Client: Which surface of the target does this nanobody cover?

The target is a bacterial staphylobilin-producing heme oxygenase: MYLTINRFKVRPGQEAAFEEIWQNRESKLPDMDGFVEFHLFRGATTEEATIYLSHTLWRDKAAFDGWAKSQNFRGSHKGVRDHGTIYLGPPELEIYDSVQRISAKG

The starting nanobody is: QLQLVESGGGLVQAGGSLRLSCTASGSIFAIGWFRQGPGKEREFVAVIVLFFPALYYVDSVKGRFTISRDNAKNTLYLQMNSLKSEDTAVYYCAAKDLNDAQRWYWGKGTRVTVSS

A model of the two together, with the target as the first chain:
Amino acid sequence: MYLTINRFKVRPGQEAAFEEIWQNRESKLPDMDGFVEFHLFRGATTEEATIYLSHTLWRDKAAFDGWAKSQNFRGSHKGVRDHGTIYLGPPELEIYDSVQRISAKG
Amino acid sequence: QLQLVESGGGLVQAGGSLRLSCTASGSIFAIGWFRQGPGKEREFVAVIVLFFPALYYVDSVKGRFTISRDNAKNTLYLQMNSLKSEDTAVYYCAAKDLNDAQRWYWGKGTRVTVSS
Repeated sequence: MYLTINRFKVRPGQEAAFEEIWQNRESKLPDMDGFVEFHLFRGATTEEATIYLSHTLWRDKAAFDGWAKSQNFRGSHKGVRDHGTIYLGPPELEIYDSVQRISAKG
Repeated sequence: QLQLVESGGGLVQAGGSLRLSCTASGSIFAIGWFRQGPGKEREFVAVIVLFFPALYYVDSVKGRFTISRDNAKNTLYLQMNSLKSEDTAVYYCAAKDLNDAQRWYWGKGTRVTVSS
């Protein structure tokens, strides 16, 4: 398993606007080969930021690379809404390989 | 290999405009502009993350600078309007490679000087 996390720093008071953008988007992730799951987590709010984590789990690095390459063939970002009033800066990307997985009995 | 080629820097009077370009080759995870002013640390200016339809700007340039990308040509643009002396800096194109998405790769930089 291959885990990718984007860490977002959201300006205090902009949490509803941030969550609305993510909840209203149409995601292509369910259609991607090797996609396992996605969660968007809201963390603590401080004076400086509310931290959010996008947690995306992939079967392997090749699955993630395939998705990332498909994003490189998308059109211009022209007309994309400016989110500068929501964010303190660009997200930080973190990548992990799974070394243990324990699942609930199903 | 990820390769970044910048252009468009120069001398401009306050209130003027410049457009920076960066041609990037390779598989890109994120791409943007950073700058380093005299005696200052390097700061982010504007970034596009290719996995989200979102643009990120530092507060001091919001409403004045516009980042855009032609994904088919792998060319990144920064339109800089209403320039101020505080925008004087070396501007760096930077990208994260899909093969090493945890680090930024940097161009050589292009100098922007805003005179009063």

Consultant: It covers strand residues such as Phe8 and Leu93, helices bearing Trp22, Phe64 and Trp67, and a loop including Val80, Tyr87 and Pro90. Numbering is sequential along each chain, not an antibody scheme. All structures and mutation effects here are computed predictions, not measurements.

Client: Is binding enhanced by the V47I/A54F variant?

Consultant: No, predicted binding is essentially unaltered. Ile47 meets target Pro90 as valine does. Phe54 reaches target Tyr87, Pro90 and Pro91, beyond alanine's range, but binder Asp59 loses its salt bridge to target Arg11, perhaps offsetting that. The start remains the working design.

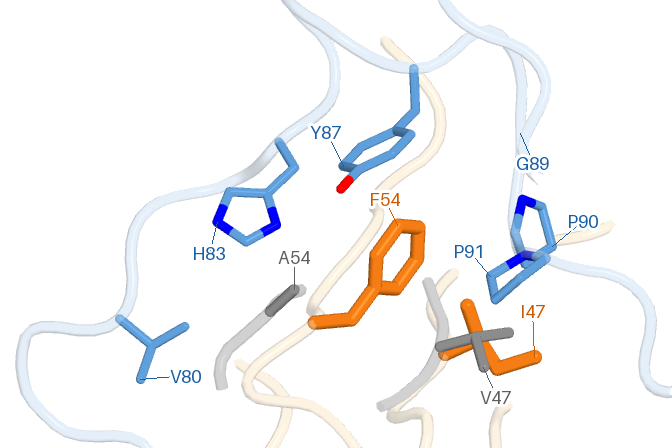
V47I/A54F near target Tyr87 and Pro90, with old side chains gray, new ones orange and target residues blue. Only one of the repeated predictions is pictured each time, with dashes for its possible hydrogen bonds; only those that persist from model to model count as bonds in the text.

Client: What does P53L/L55H do to affinity?

Consultant: Nothing meaningful; predicted affinity holds steady, so neither is kept. Position 53 trades target Val80 for Gly75 and Lys78, while His55 rests on Val80 as leucine does.

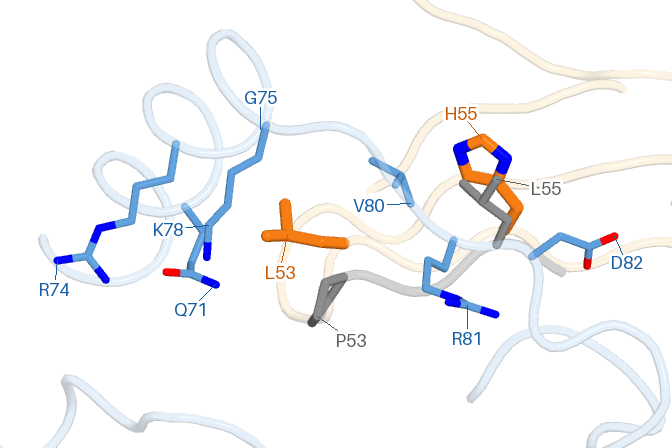
P53L/L55H with target Gly75, Lys78 and Val80.

Client: If F51L/F52L were the only difference, would binding remain the same?

Consultant: Yes, it is expected to, and the start stays. Leu51 retains the contacts with target Phe64, Trp67, Ala68 and Gln71; Leu52 keeps target Phe8 and Trp22 but loses Asn6. Leucine apparently supplies enough nonpolar surface to replace these rings.

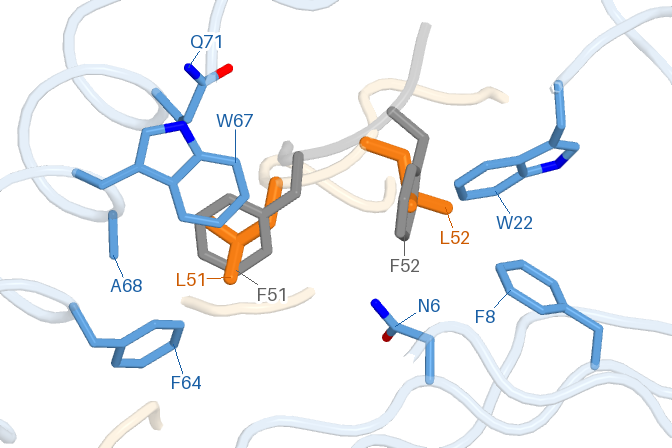
F51L/F52L with target Phe8, Trp22, Phe64 and Trp67.

Client: Does P53L/A54E enhance binding?

Consultant: Yes, predicted binding is enhanced, making this the working design. Leu53 keeps proline's contact with target Val80, and binder residues 53 and 55 form backbone hydrogen bonds with target Arg81. Glu54 hydrogen-bonds to target His83, which alanine only grazes. Removing proline may free the backbone to pair, but Leu53 brings no gain alongside His55, so neither mutation earns sole credit.

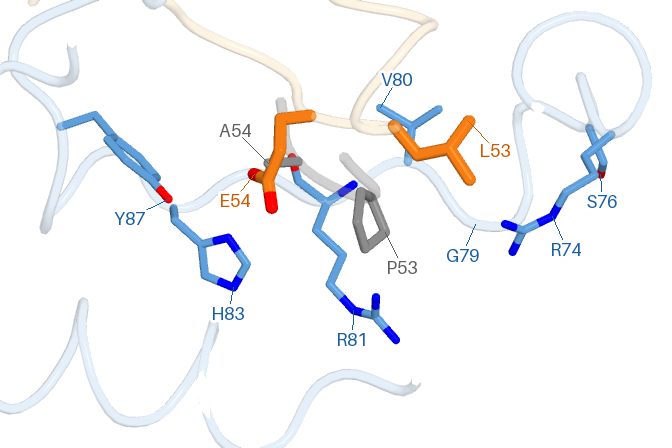
P53L/A54E with target Val80, Arg81 and His83.

Client: What does F29S/V47L do to affinity?

Consultant: It lowers predicted affinity sharply. In the working design, Phe29 lies against target Leu93 and Val47 against target Pro90. Serine would remove nonpolar surface, but the variant cannot be placed reliably, so its contacts offer no explanation.

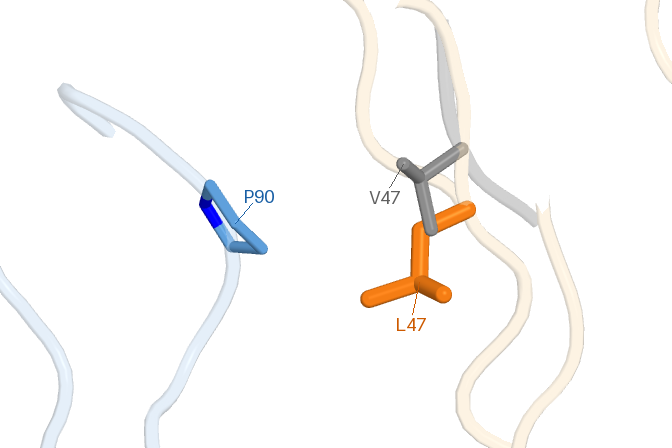
V47L with target Pro90.

Client: With only V47M/I48R changed, would binding stay the same?

Consultant: No, it is predicted to fall steeply. Val47 and Ile48 ordinarily touch target Pro90 and Val80, respectively. A longer chain and a charge may fit poorly there, though no dependable bound structure is available to support that.

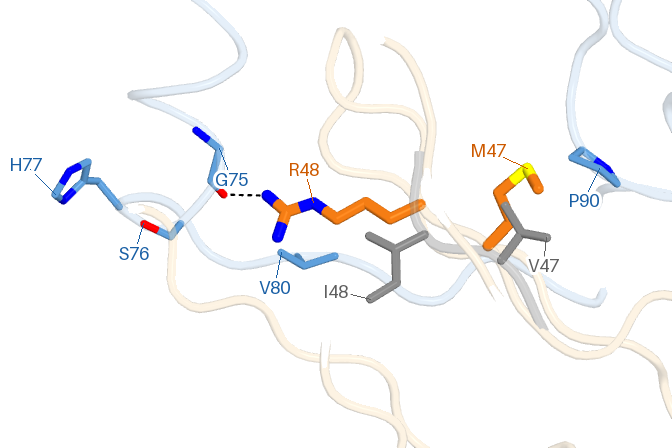
V47M/I48R with target Val80 and Pro90.

Client: Is binding enhanced by L53D/L55I?

Consultant: No, modelled binding is diminished. Asp53 leaves target Val80 for a salt bridge with Arg74, Ile55 loses target Asp82, and both backbone bonds to target Arg81 disappear. The new charge pair seems a poor substitute for holding that loop.

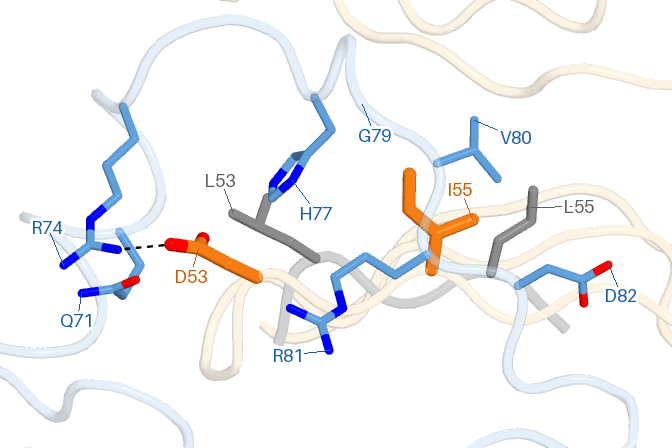
L53D/L55I with target Arg74, Val80 and Arg81.

Client: How does I48L/F52P affect affinity?

Consultant: Predicted affinity drops. Position 48 moves from target Val80 to His77. Phe52 spans target Asn6, Phe8, Trp22 and Pro91, whereas proline reaches only Trp22, probably leaving that patch underfilled.

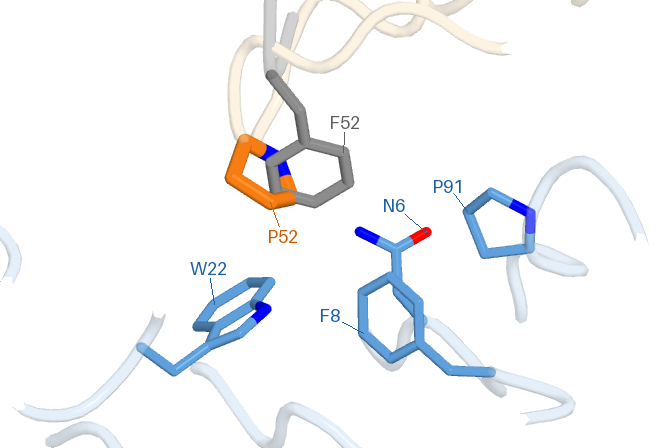
F52P with target Asn6, Phe8, Trp22 and Pro91.

Client: Would L98I alone leave binding the same?

Consultant: Yes, about the same in the prediction, so Leu98 stays. Isoleucine keeps target Ala68 and Lys69 while losing Asn72, suggesting that this helix surface tolerates either branching pattern.

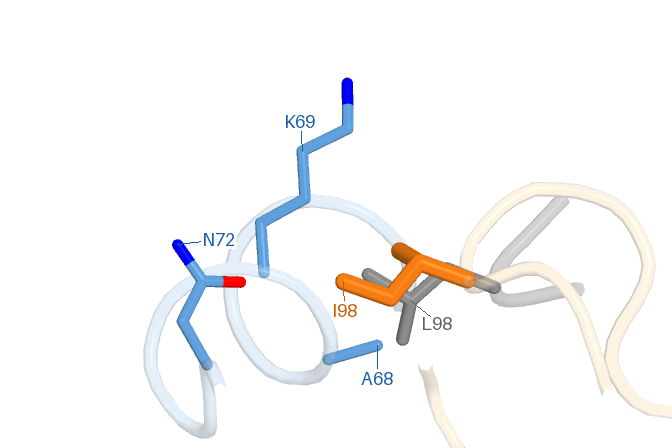
L98I with target Ala68, Lys69 and Asn72.

Client: Does the L53V variant enhance binding?

Consultant: No, predicted binding weakens. Valine touches target Arg74 instead of Val80, and binder residues 53 and 55 lose their backbone bonds to target Arg81. Being nonpolar is evidently insufficient; leucine's longer reach may help align the backbones.

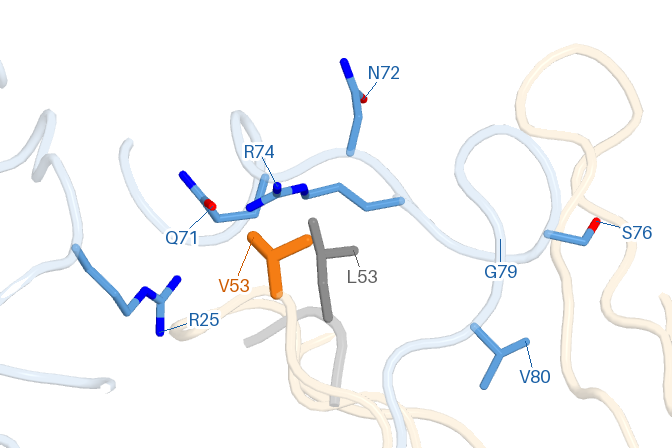
L53V with target Arg74 and Val80.

Client: What does Y56L/A101Y do to affinity?

Consultant: It lowers computed affinity. Leu56 keeps target Tyr87 but loses Gly89, Pro90 and Pro91. Where alanine just brushes target Leu93, Tyr101 contacts Phe64, Leu93 and Ile95 and hydrogen-bonds to Asp65. However, the binder shifts, and its Phe51 loses target Ala68 and Gln71. Local gains may come at the expense of overall fit.

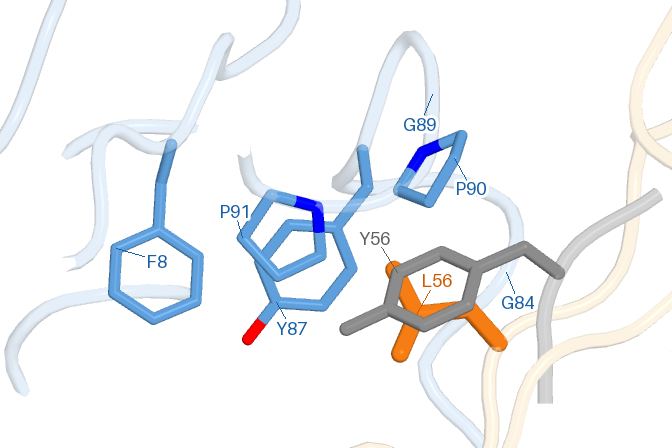
Y56L with target Tyr87, Gly89, Pro90 and Pro91.

Client: If F51L/Y56I were the only difference, would binding be unchanged?

Consultant: No, it is predicted to increase, and this becomes the working design. Leu51 retains target Phe64, Trp67 and Ala68, plus a backbone bond to Gln71. Ile56 keeps target Tyr87 and Gly89 but releases Pro90 and Pro91, while binder Val49 picks up Pro91. Smaller side chains may let neighbors settle, though the two contributions cannot be separated.

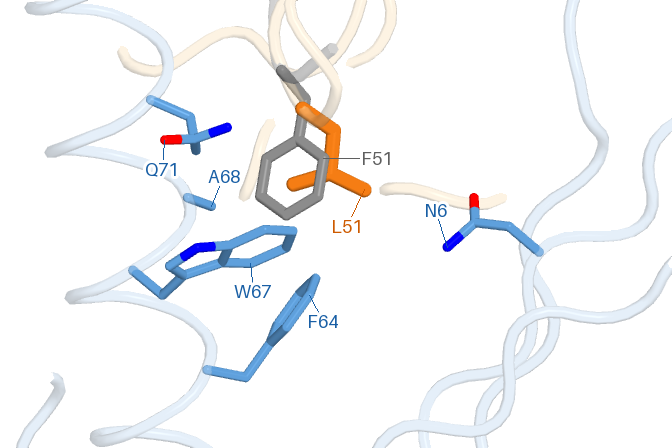
F51L with target Phe64, Trp67, Ala68 and Gln71.

Client: Is binding enhanced by F52W/I56T?

Consultant: No, predicted binding is greatly diminished. Trp52 exchanges target Phe8 for Phe38, and Thr56 touches target Tyr87 and Gly89 as isoleucine does. These modest contact changes hardly explain the drop; extra bulk at 52 or polarity at 56 could contribute.

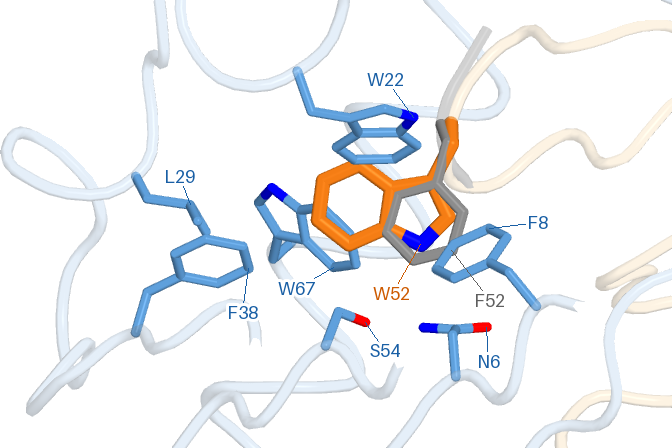
F52W with target Phe8, Trp22, Phe38 and Trp67.

Client: What happens to affinity with I28K/F52S?

Consultant: It falls far in the prediction. Lys28 makes a backbone hydrogen bond to target Asn72, which isoleucine only skims. Ser52 keeps target Trp22 but loses Asn6, Phe8, Trp67 and the backbone bond to Arg25. A small polar residue probably suits this aromatic patch poorly.

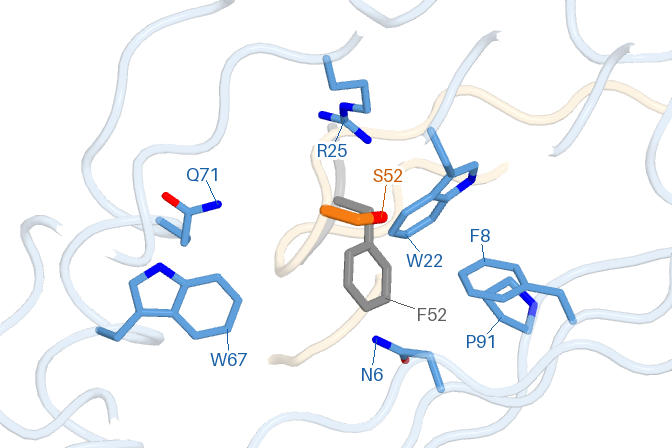
F52S with target Phe8, Trp22, Arg25 and Trp67.

Client: Would binding remain the same with A101P alone?

Consultant: No, it is expected to increase, and Pro101 joins the working design. Alanine's glancing contact with target Leu93 gives way to packing against Ile95, and binder Leu98 gains a backbone bond to target Lys61. Proline may add compact nonpolar surface while stiffening the binder's loop.

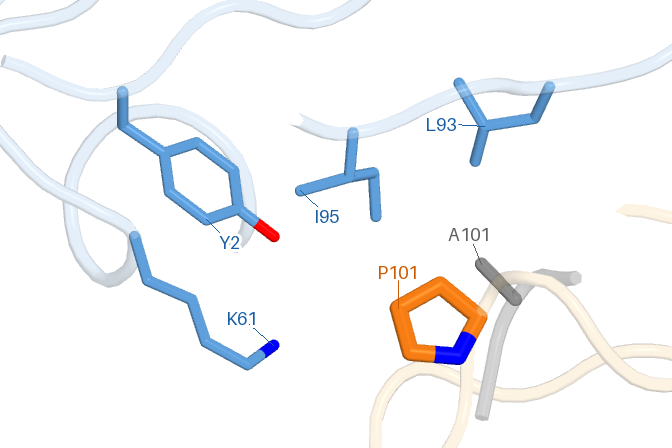
A101P with target Lys61, Leu93 and Ile95.

Client: Does L53Q/I56L enhance binding?

Consultant: No, modelled binding is much weaker. Gln53 hydrogen-bonds to target Gln71, giving up leucine's contact with Arg74 and backbone bond to Arg81. Leu56 holds target Tyr87 but loses Gly89. Both changes may loosen the grip on the target's loop.

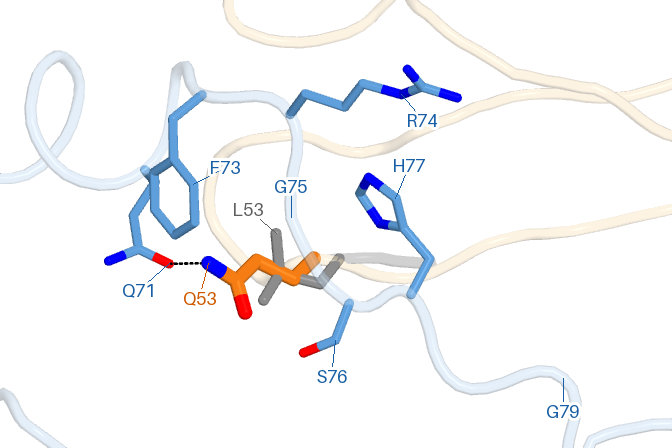
L53Q with target Gln71 and Arg74.

Client: Which design ranks best overall?

Consultant: The one carrying F51L/P53L/A54E/Y56I/A101P. Its predicted binding is far better than the start's, with moderate confidence in the modelled interface.

Its sequence is: QLQLVESGGGLVQAGGSLRLSCTASGSIFAIGWFRQGPGKEREFVAVIVLLFLELIYVDSVKGRFTISRDNAKNTLYLQMNSLKSEDTAVYYCAAKDLNDPQRWYWGKGTRVTVSS

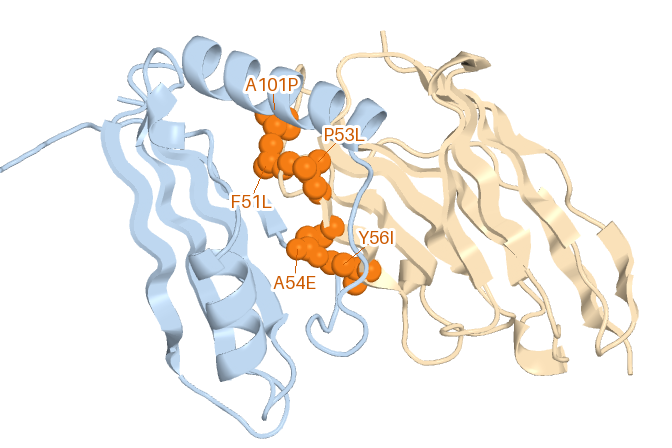
The final complex, with the target pale blue, the binder pale orange and side chains that differ from the start as orange spheres.

Client: So what does this target want from a binder?

Consultant: The predictions favor nonpolar side chains against the target's aromatics: leucine or phenylalanine at binder position 51 for Phe64 and Trp67, and phenylalanine, or possibly leucine, at 52 for Phe8 and Trp22. Along the target's loop, they favor binder Leu53 and Leu55 pairing with the Arg81 backbone, Glu54 hydrogen-bonding to target His83 and Tyr87, and Ile56 against that same tyrosine. Binder Pro101 suits target Ile95.

They argue against valine at binder position 53 and, less certainly because the mutations come in pairs, against polar residues there, proline, serine or tryptophan at 52, and leucine or threonine at 56. They also favor keeping the binder's Phe29, Val47 and Ile48.